User: The target is a periplasmic binding protein domain-containing protein from an Acidobacteriota bacterium.

Target sequence: MICRMKRLRVVVSLITQDNDFQVEQAAAAEDAARKLGVDVEILYADSDSIQQSQQVLSFVKAKPESRPDGIILEPVGGPALPQVARAAVAENIAWVVLNRDIGYVKELRNKFSAPFFL

Starting nanobody, numbered sequentially along the chain: QVQLQESGGGTVQPGGSLKLSCSAAPESTLSGYAIGWFRQAPGQEREFVAGIYWDVGIPYYADSVKGRFTISRDNAMNAVYLQMNSVKAEDTAVYYCAARRRFRGSNSAEYYDYWGQGTQVTVSS

Here is the predicted structure of the unmutated complex.
Amino acid sequence: MICRMKRLRVVVSLITQDNDFQVEQAAAAEDAARKLGVDVEILYADSDSIQQSQQVLSFVKAKPESRPDGIILEPVGGPALPQVARAAVAENIAWVVLNRDIGYVKELRNKFSAPFFL
Amino acid sequence: QVQLQESGGGTVQPGGSLKLSCSAAPESTLSGYAIGWFRQAPGQEREFVAGIYWDVGIPYYADSVKGRFTISRDNAMNAVYLQMNSVKAEDTAVYYCAARRRFRGSNSAEYYDYWGQGTQVTVSS
């Protein structure tokens, strides 16, 4: 029996906070994290793919104690940050790309062993 | 425990510049924290202005100050700074420095556990 459980830490990188859809996404992510006992950090790229890359990469390259267990990305650009994704996988960070359907919920369930739903 | 103190407030002309400082006590460990600036005008709720993730140095800004304000940190001085440029009358407020643990949601004030006393910024012509 394991007496100590680590709460999963997830970065959610969203395009913006400027419209109703993105506000609803952020609220849904916070609600899901609360219900599932997952710690979440929500980032806003302000529709700038370079800014999104820099933000997400900084979490990937952080010291182990500051590093997330997973990243859920709503990409600003079509390629979905392939170089950052490779860096994340190399650090054993789960990488999920959100395509505006429920596919990412299934990938998150499969990857983390603890559920995190949007 | 994180102890924060703001300084640098004052009166500035519209279009002018002012630099605010937020010093953490030497015993305060900022690793694992995001440090943010909030402001509160009379009769309004506290409003997020800018923040920085201490460990990685990544800044983030409210839309209302983007391009005009710059947040930075100084590890050696255990401090965070807010450079306010091109200030406007609506920037008049009490400015607070605050700290929250990372992975506790977002930049909403409710997630911040440690607060400074505040420093007044007045933009007047």

Every structure and binding effect discussed here is computed rather than measured.

The first round pairs G105P with Y111R in CDR3. Gly105 forms backbone hydrogen bonds with target Val40 and Ile42, while Tyr111 grazes target Glu30. What happens?

Model: The pair is predicted to weaken binding sharply, and no reliable pose emerges. Proline lacks a backbone NH and restricts the loop, so it may disrupt pairing with the target's strand, though Arg111 could also contribute.

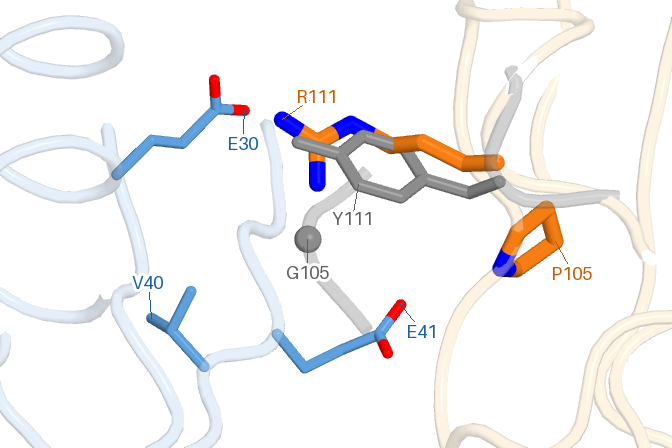
G105P and Y111R overlaid on the parent pose near Glu30, Val40 and Glu41, with old side chains gray, new ones orange and target residues blue. The close-ups each come from a single predicted structure, whose polar contacts are dashed; some don't hold up in repeat predictions, and the text doesn't count them.

User: What about F103Y, G105V and S106T? Besides Gly105, these replace Ser106, hydrogen-bonded to target Glu30, and Phe103, which nestles against target Arg9, Val10, Val11, Asp39, Val40, Glu41, Phe59 and Pro68.

Model: This variant ranks far worse, with no dependable placement. An added hydroxyl and two branched side chains may crowd a closely fitted loop.

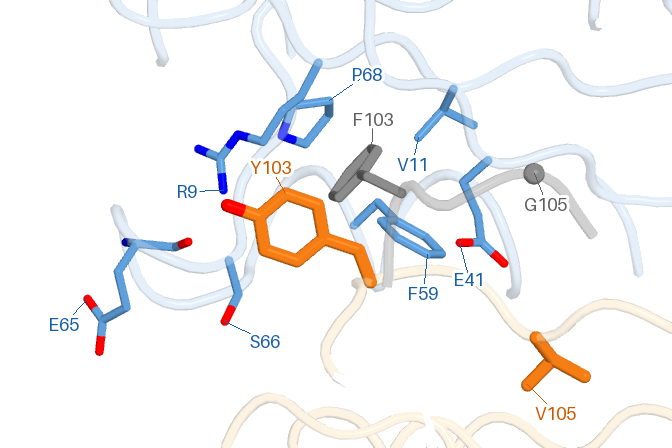
F103Y and G105V overlaid on the parent pose near target Arg9, Val11, Glu41 and Phe59.

User: Next are R100G and G105S. Arg100, in CDR3, forms a salt bridge with target Glu41.

Model: The predicted loss is large, and the complex is uncertain. Glycine cannot supply that charge pairing, and even serine may disturb the backbone at 105.

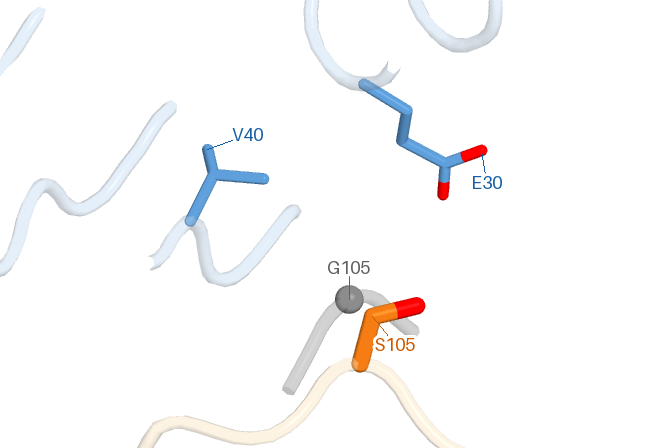
G105S beside target Glu30 and Val40.

User: How does G105M fare with Y53F? Tyr53, in CDR2, hydrogen-bonds to target Glu41 and rests against Leu43 and Phe59.

Model: It ranks worse. Phe53 preserves the packing but lacks the hydrogen-bonding hydroxyl. Met105 reaches target Ala33 and Arg34 and keeps the backbone bond to Val40, but not to Ile42, while the binder's Arg104 loses its own bond to Val40. The added packing apparently cannot repay the lost hydrogen bonds.

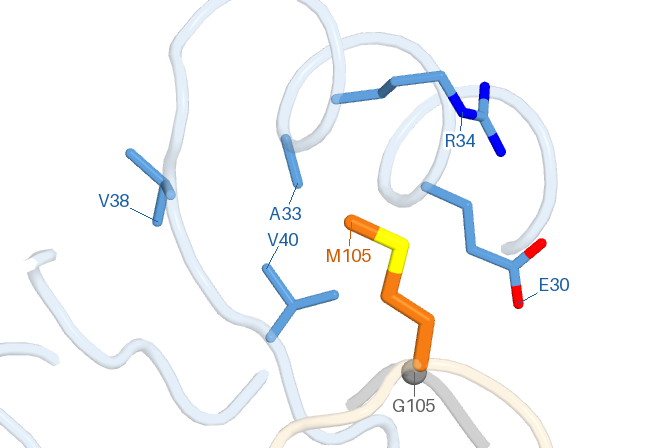
G105M among target Glu30, Ala33, Arg34 and Val40.

User: And R100Q with G105L, again at the salt bridge and the strand pairing?

Model: Together they are predicted to be strongly deleterious, leaving no trustworthy pose. Glutamine is polar but uncharged, and leucine may fit poorly beside the strand. Either could be responsible.

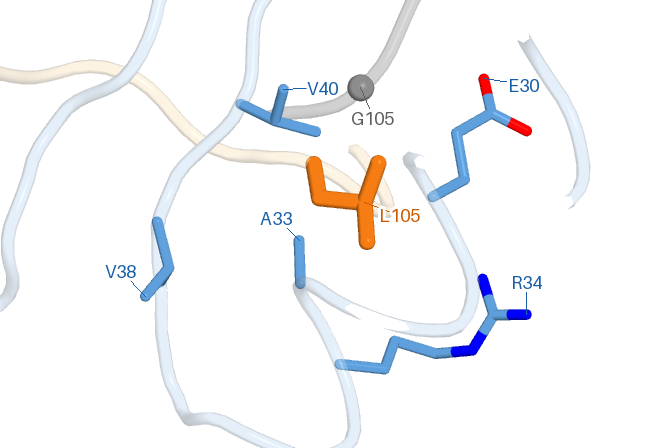
G105L near target Ala33, Arg34 and Val40.

User: Y53R and R100W change two binder residues that engage target Glu41. What is the prediction?

Model: The result is a much poorer predicted binder, without a credible pose. Placing arginine at 53 evidently does not compensate, perhaps because the aromatic packing there and the original salt bridge are both sacrificed.

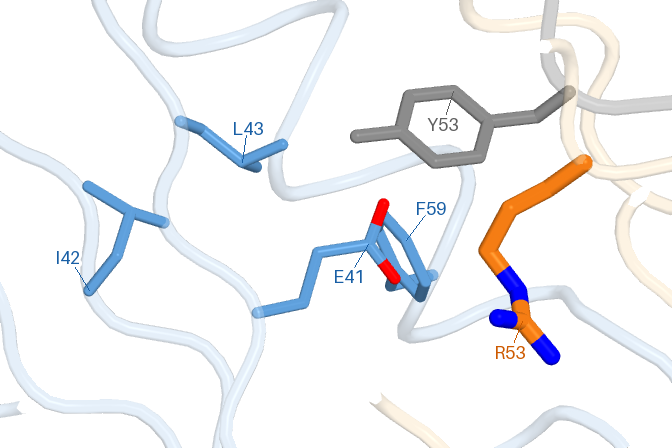
Y53R near target Glu41, Leu43 and Phe59.

User: Suppose Y53P and F103M replace the rings that flank target Glu41 and Phe59?

Model: That is predicted to weaken binding, and the docking is uncertain. Proline lacks tyrosine's reach, and flexible methionine probably imitates a flat ring imperfectly.

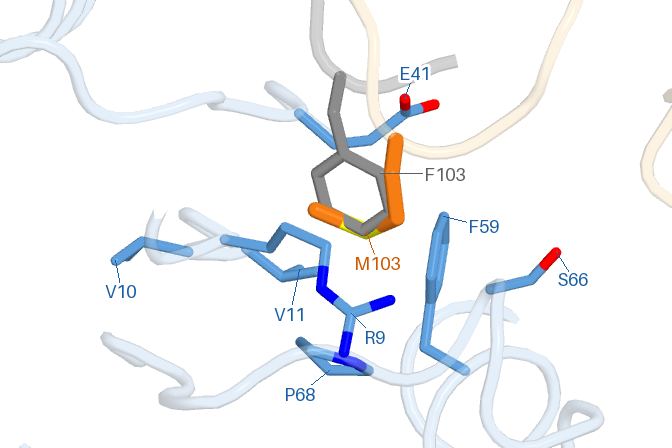
F103M among target Arg9, Val11, Glu41 and Pro68.

User: What do Y53K and G105K do to the Glu41 contact and the backbone pairing with the target?

Model: They bring a large predicted loss, with no convincing pose. Lysine could in principle pair with Glu41, but it may serve poorly where a ring meets target Leu43 and Phe59. Gly105 is also gone, which clouds the cause.

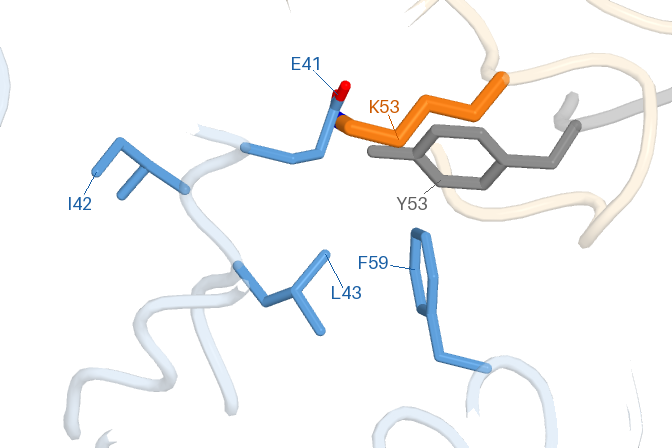
Y53K near target Glu41, Leu43 and Phe59.

User: Now come T29D, D55G and R102L. Thr29 in CDR1 has no lasting target contact, Asp55 in CDR2 brushes target Ser66, and Arg102 in CDR3 hydrogen-bonds to that serine.

Model: This combination is predicted to strengthen binding greatly and becomes the parent sequence. Leu102 packs against target Phe59 and Ser66, and the binder's Val56 also reaches Phe59, although Phe103 loses touch with it. Framework Asp63 no longer sits close to target Asp18 and Asp46, possibly easing repulsion. Asp29 makes no steady contact and Gly55 hardly any. A nonpolar residue at 102 plausibly suits the aromatic surface, but no substitution is tested alone.

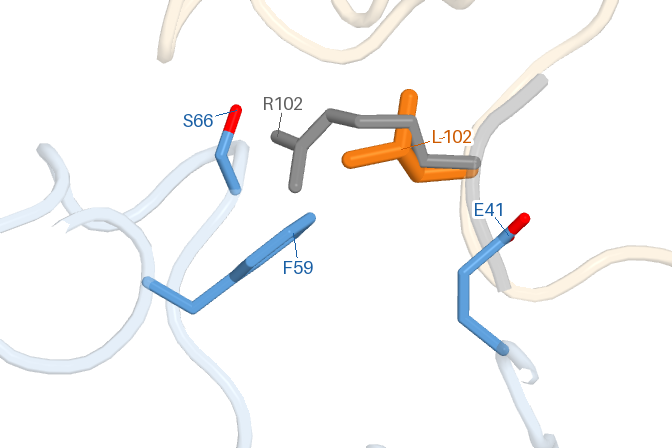
R102L near target Glu41, Phe59 and Ser66.

User: From there, what about G55D and L102V? Gly55 skims target Ser66, and Leu102 lies against Phe59 and Ser66.

Model: The pair ranks better and is carried forward as the parent sequence. Restored Asp55 now forms a salt bridge with target Lys63 and a hydrogen bond with Ser66, despite nearby Glu65. Val102 packs against target Glu41, and the binder's Ser31 gains a hydrogen bond to Lys63. Asp55 had no such bridge at the start, so the smaller residue at 102 may let the loops settle differently.

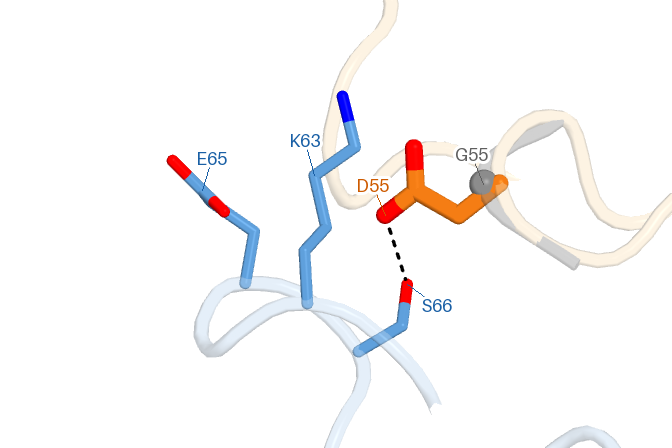
G55D beside target Lys63, Glu65 and Ser66.

User: Consider S31W, I58Y and V102M. Ser31 bonds to target Lys63, Ile58 in CDR2 lies along the target helix at Gln55, Ser58 and Phe59, and Val102 meets Glu41.

Model: The variant ranks far worse. Trp31 touches Lys63 without a hydrogen bond, Tyr58 shifts toward target Gln54, and Met102 moves onto Phe59. The binder's Asp55 loses its salt bridge, suggesting that the extra bulk displaces the loops.

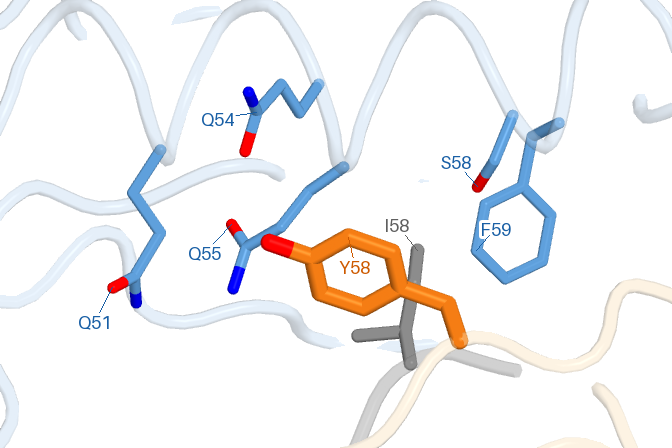
I58Y beside target Gln54, Gln55, Ser58 and Phe59.

User: How about D55L and S106R? Asp55 pairs with target Lys63 and Ser66, while Ser106 now only grazes target Glu30.

Model: They are predicted to be highly deleterious. Leu55 still touches Lys63 and Ser66 but forms neither polar bond, and the binder's Ser31 loses its bond too. Arg106 finds no stable partner. This patch seems to need more than packing.

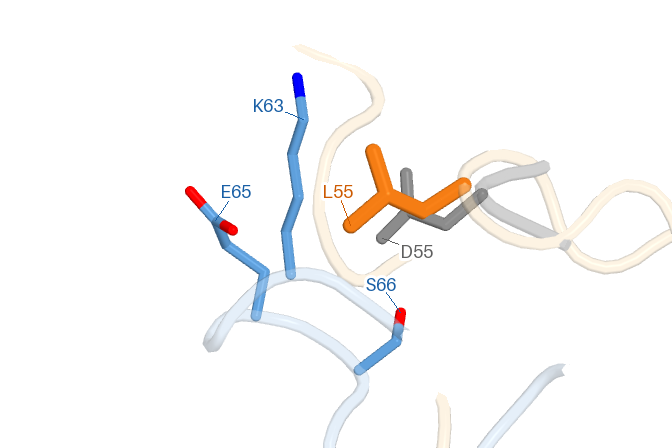
D55L beside target Lys63, Glu65 and Ser66.

User: The next round combines G32T, Y53F and F103L. Gly32 in CDR1 lightly touches target Glu65 and Ser66, Tyr53 bonds to Glu41, and Phe103 spans the target strands and the Ser66 to Pro68 loop.

Model: This is a far poorer predicted binder. Leu103 keeps its backbone bond to Glu41 but loses target Val10, Val11, Asp39 and Val40, probably because it fills less space. Phe53 again lacks the hydrogen bond. Thr32 meets Glu65, while the Ser31 bond and Asp55 salt bridge to target Lys63 disappear.

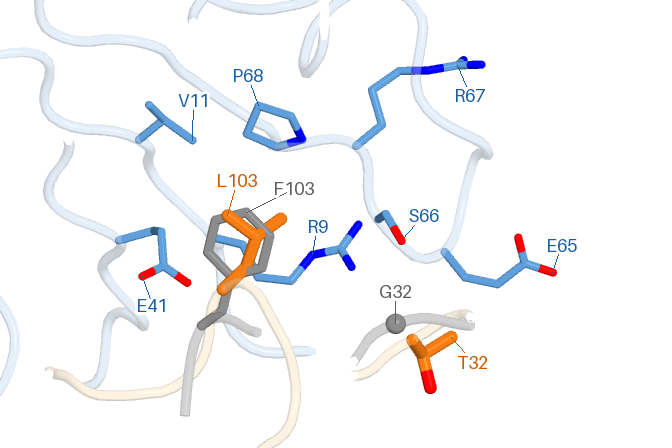
F103L and G32T near target Arg9, Val11, Glu41 and Glu65.

User: What of S31H, Y53A and D55Y, at residues bonded to target Lys63 and Glu41?

Model: Binding is predicted to weaken greatly. His31 and Ala53 make no persistent contact, and Tyr55 merely leans on target Ala62 and Lys63. The binder's Tyr60 picks up Glu41 and Leu43, but that apparently cannot offset the losses.

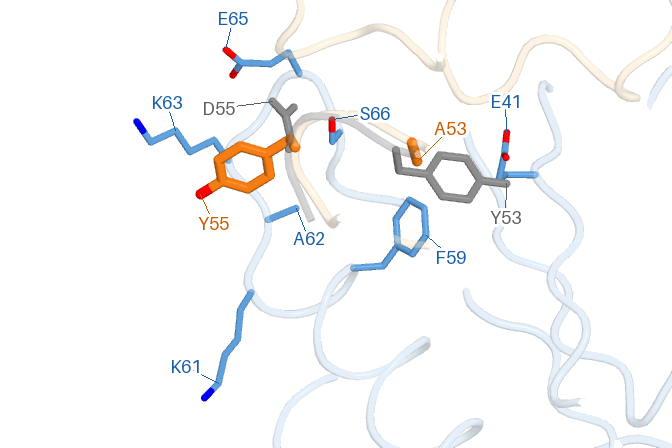
D55Y and Y53A near target Glu41, Phe59, Ala62 and Lys63.

User: D55S, I58T and F103S alter the Lys63 salt bridge, the helix contact and the ring on the target's strands. How do they rank?

Model: Far worse, and the nanobody docks differently. Ser55 lies by target Ser58 and Lys61, Thr58 hydrogen-bonds to Gln54, and Ser103 pairs with the Tyr44 backbone. Small polar side chains probably cannot hold the earlier arrangement.

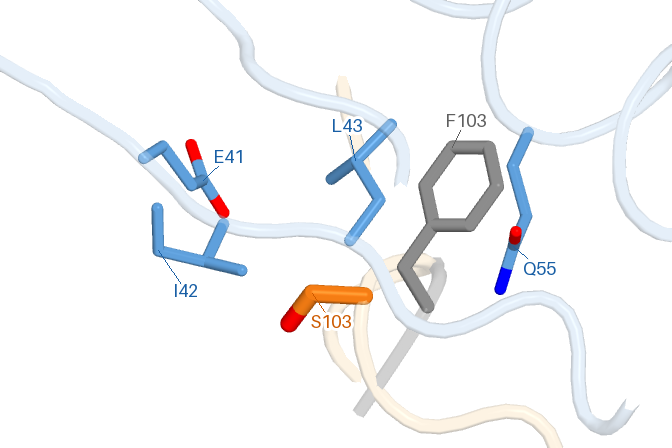
F103S near target Glu41, Ile42 and Leu43, with the parent binder overlaid on the new pose.

User: And S28T, G32S and I58F? Ser28 in CDR1 has no regular target contact, Gly32 skims target Glu65 and Ser66, and Ile58 rests on the helix.

Model: These give a predicted loss. Thr28 stays clear and Ser32 scarcely reaches Ser66. Phe58 gains target Leu43 but gives up Ser58, and the Ser31 bond and Asp55 salt bridge to Lys63 vanish. Added bulk at 32 or 58 may nudge the loops aside.

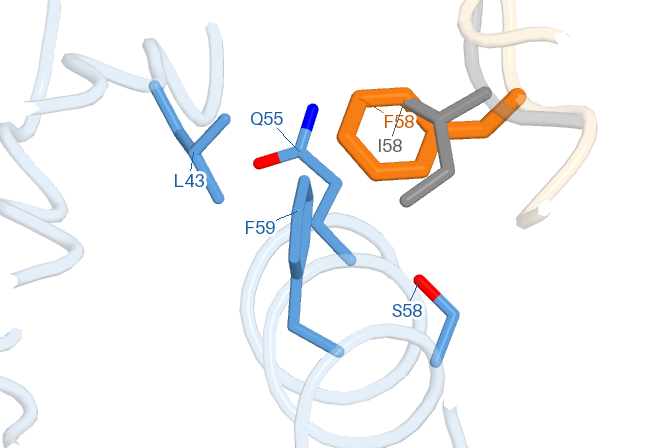
I58F among target Leu43, Gln55, Ser58 and Phe59.

User: What about D55S, R100K and F103E, changing the salt bridges to target Lys63 and Glu41 along with the packed ring?

Model: The set is predicted to be severely deleterious, and no pose is reliable. Lysine retains the charge at 100, but glutamate at 103 would face the target's valines and acidic Asp39 and Glu41, a likely mismatch.

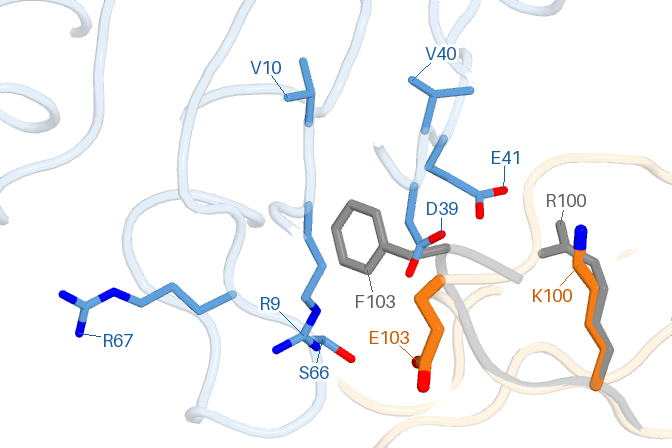
F103E and R100K overlaid on the parent pose near target Arg9, Asp39, Val40 and Glu41.

User: How do G32A and V56T fare? Gly32 borders target Glu65 and Ser66, and Val56 in CDR2 touches target Ser58, Phe59 and Ala62.

Model: They rank worse. Thr56 retains only Ser58, perhaps because its hydroxyl suits the nonpolar patch poorly. Ala32 packs against Glu65. The binder's Ser31 and Asp55 form new backbone-mediated hydrogen bonds but lose their earlier bond and salt bridge to target Lys63.

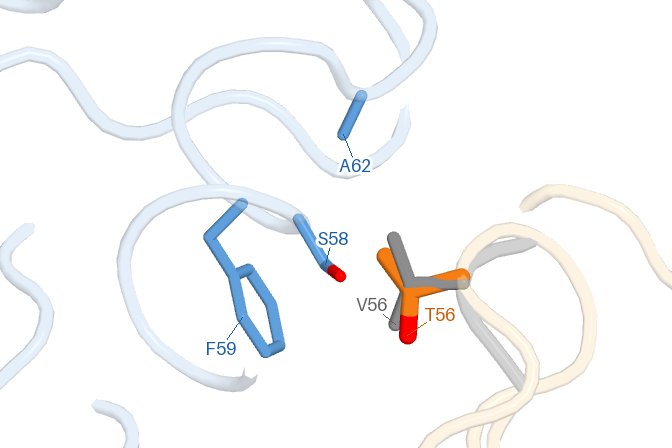
V56T beside target Ser58, Phe59 and Ala62.

User: Which design is best overall?

Model: The parent sequence from round ten: QVQLQESGGGTVQPGGSLKLSCSAAPESDLSGYAIGWFRQAPGQEREFVAGIYWDVGIPYYADSVKGRFTISRDNAMNAVYLQMNSVKAEDTAVYYCAARRVFRGSNSAEYYDYWGQGTQVTVSS

It ranks far better than the start and has a confidently predicted interface. Because position 55 returns to aspartate, its only net substitutions are T29D and R102V.

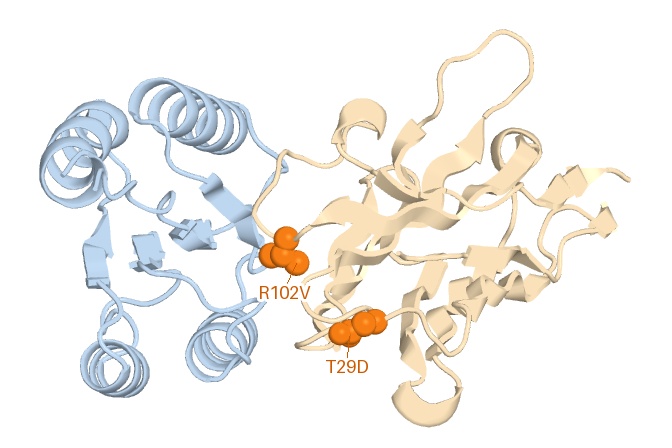
The final complex, with the target pale blue, the binder pale orange and side chains that differ from the start as orange spheres.

User: What does this target want from a binder?

Model: The predictions favor a CDR3 fitted closely to the target strand around Glu41, with phenylalanine at 103 covering Arg9 to Val11 and Pro68, and glycine at 105. Glu41 is best met by the binder's Arg100 charge and Tyr53 hydroxyl, with that tyrosine's ring against Leu43 and Phe59.

They also favor modest nonpolar side chains at binder positions 56, 58 and 102, with the first two lying on the helix around target Phe59. Once valine occupies 102, target Lys63 pairs with Asp55 and Ser31, alongside glycine at 32. The binder's framework Lys66 adds a salt bridge to target Asp46.

The changes to avoid are replacing either ring or Arg100, adding a side chain at 32 or 105, and introducing bulk that disturbs the Lys63 contacts. Since every round combines substitutions, these preferences at individual positions remain inferences.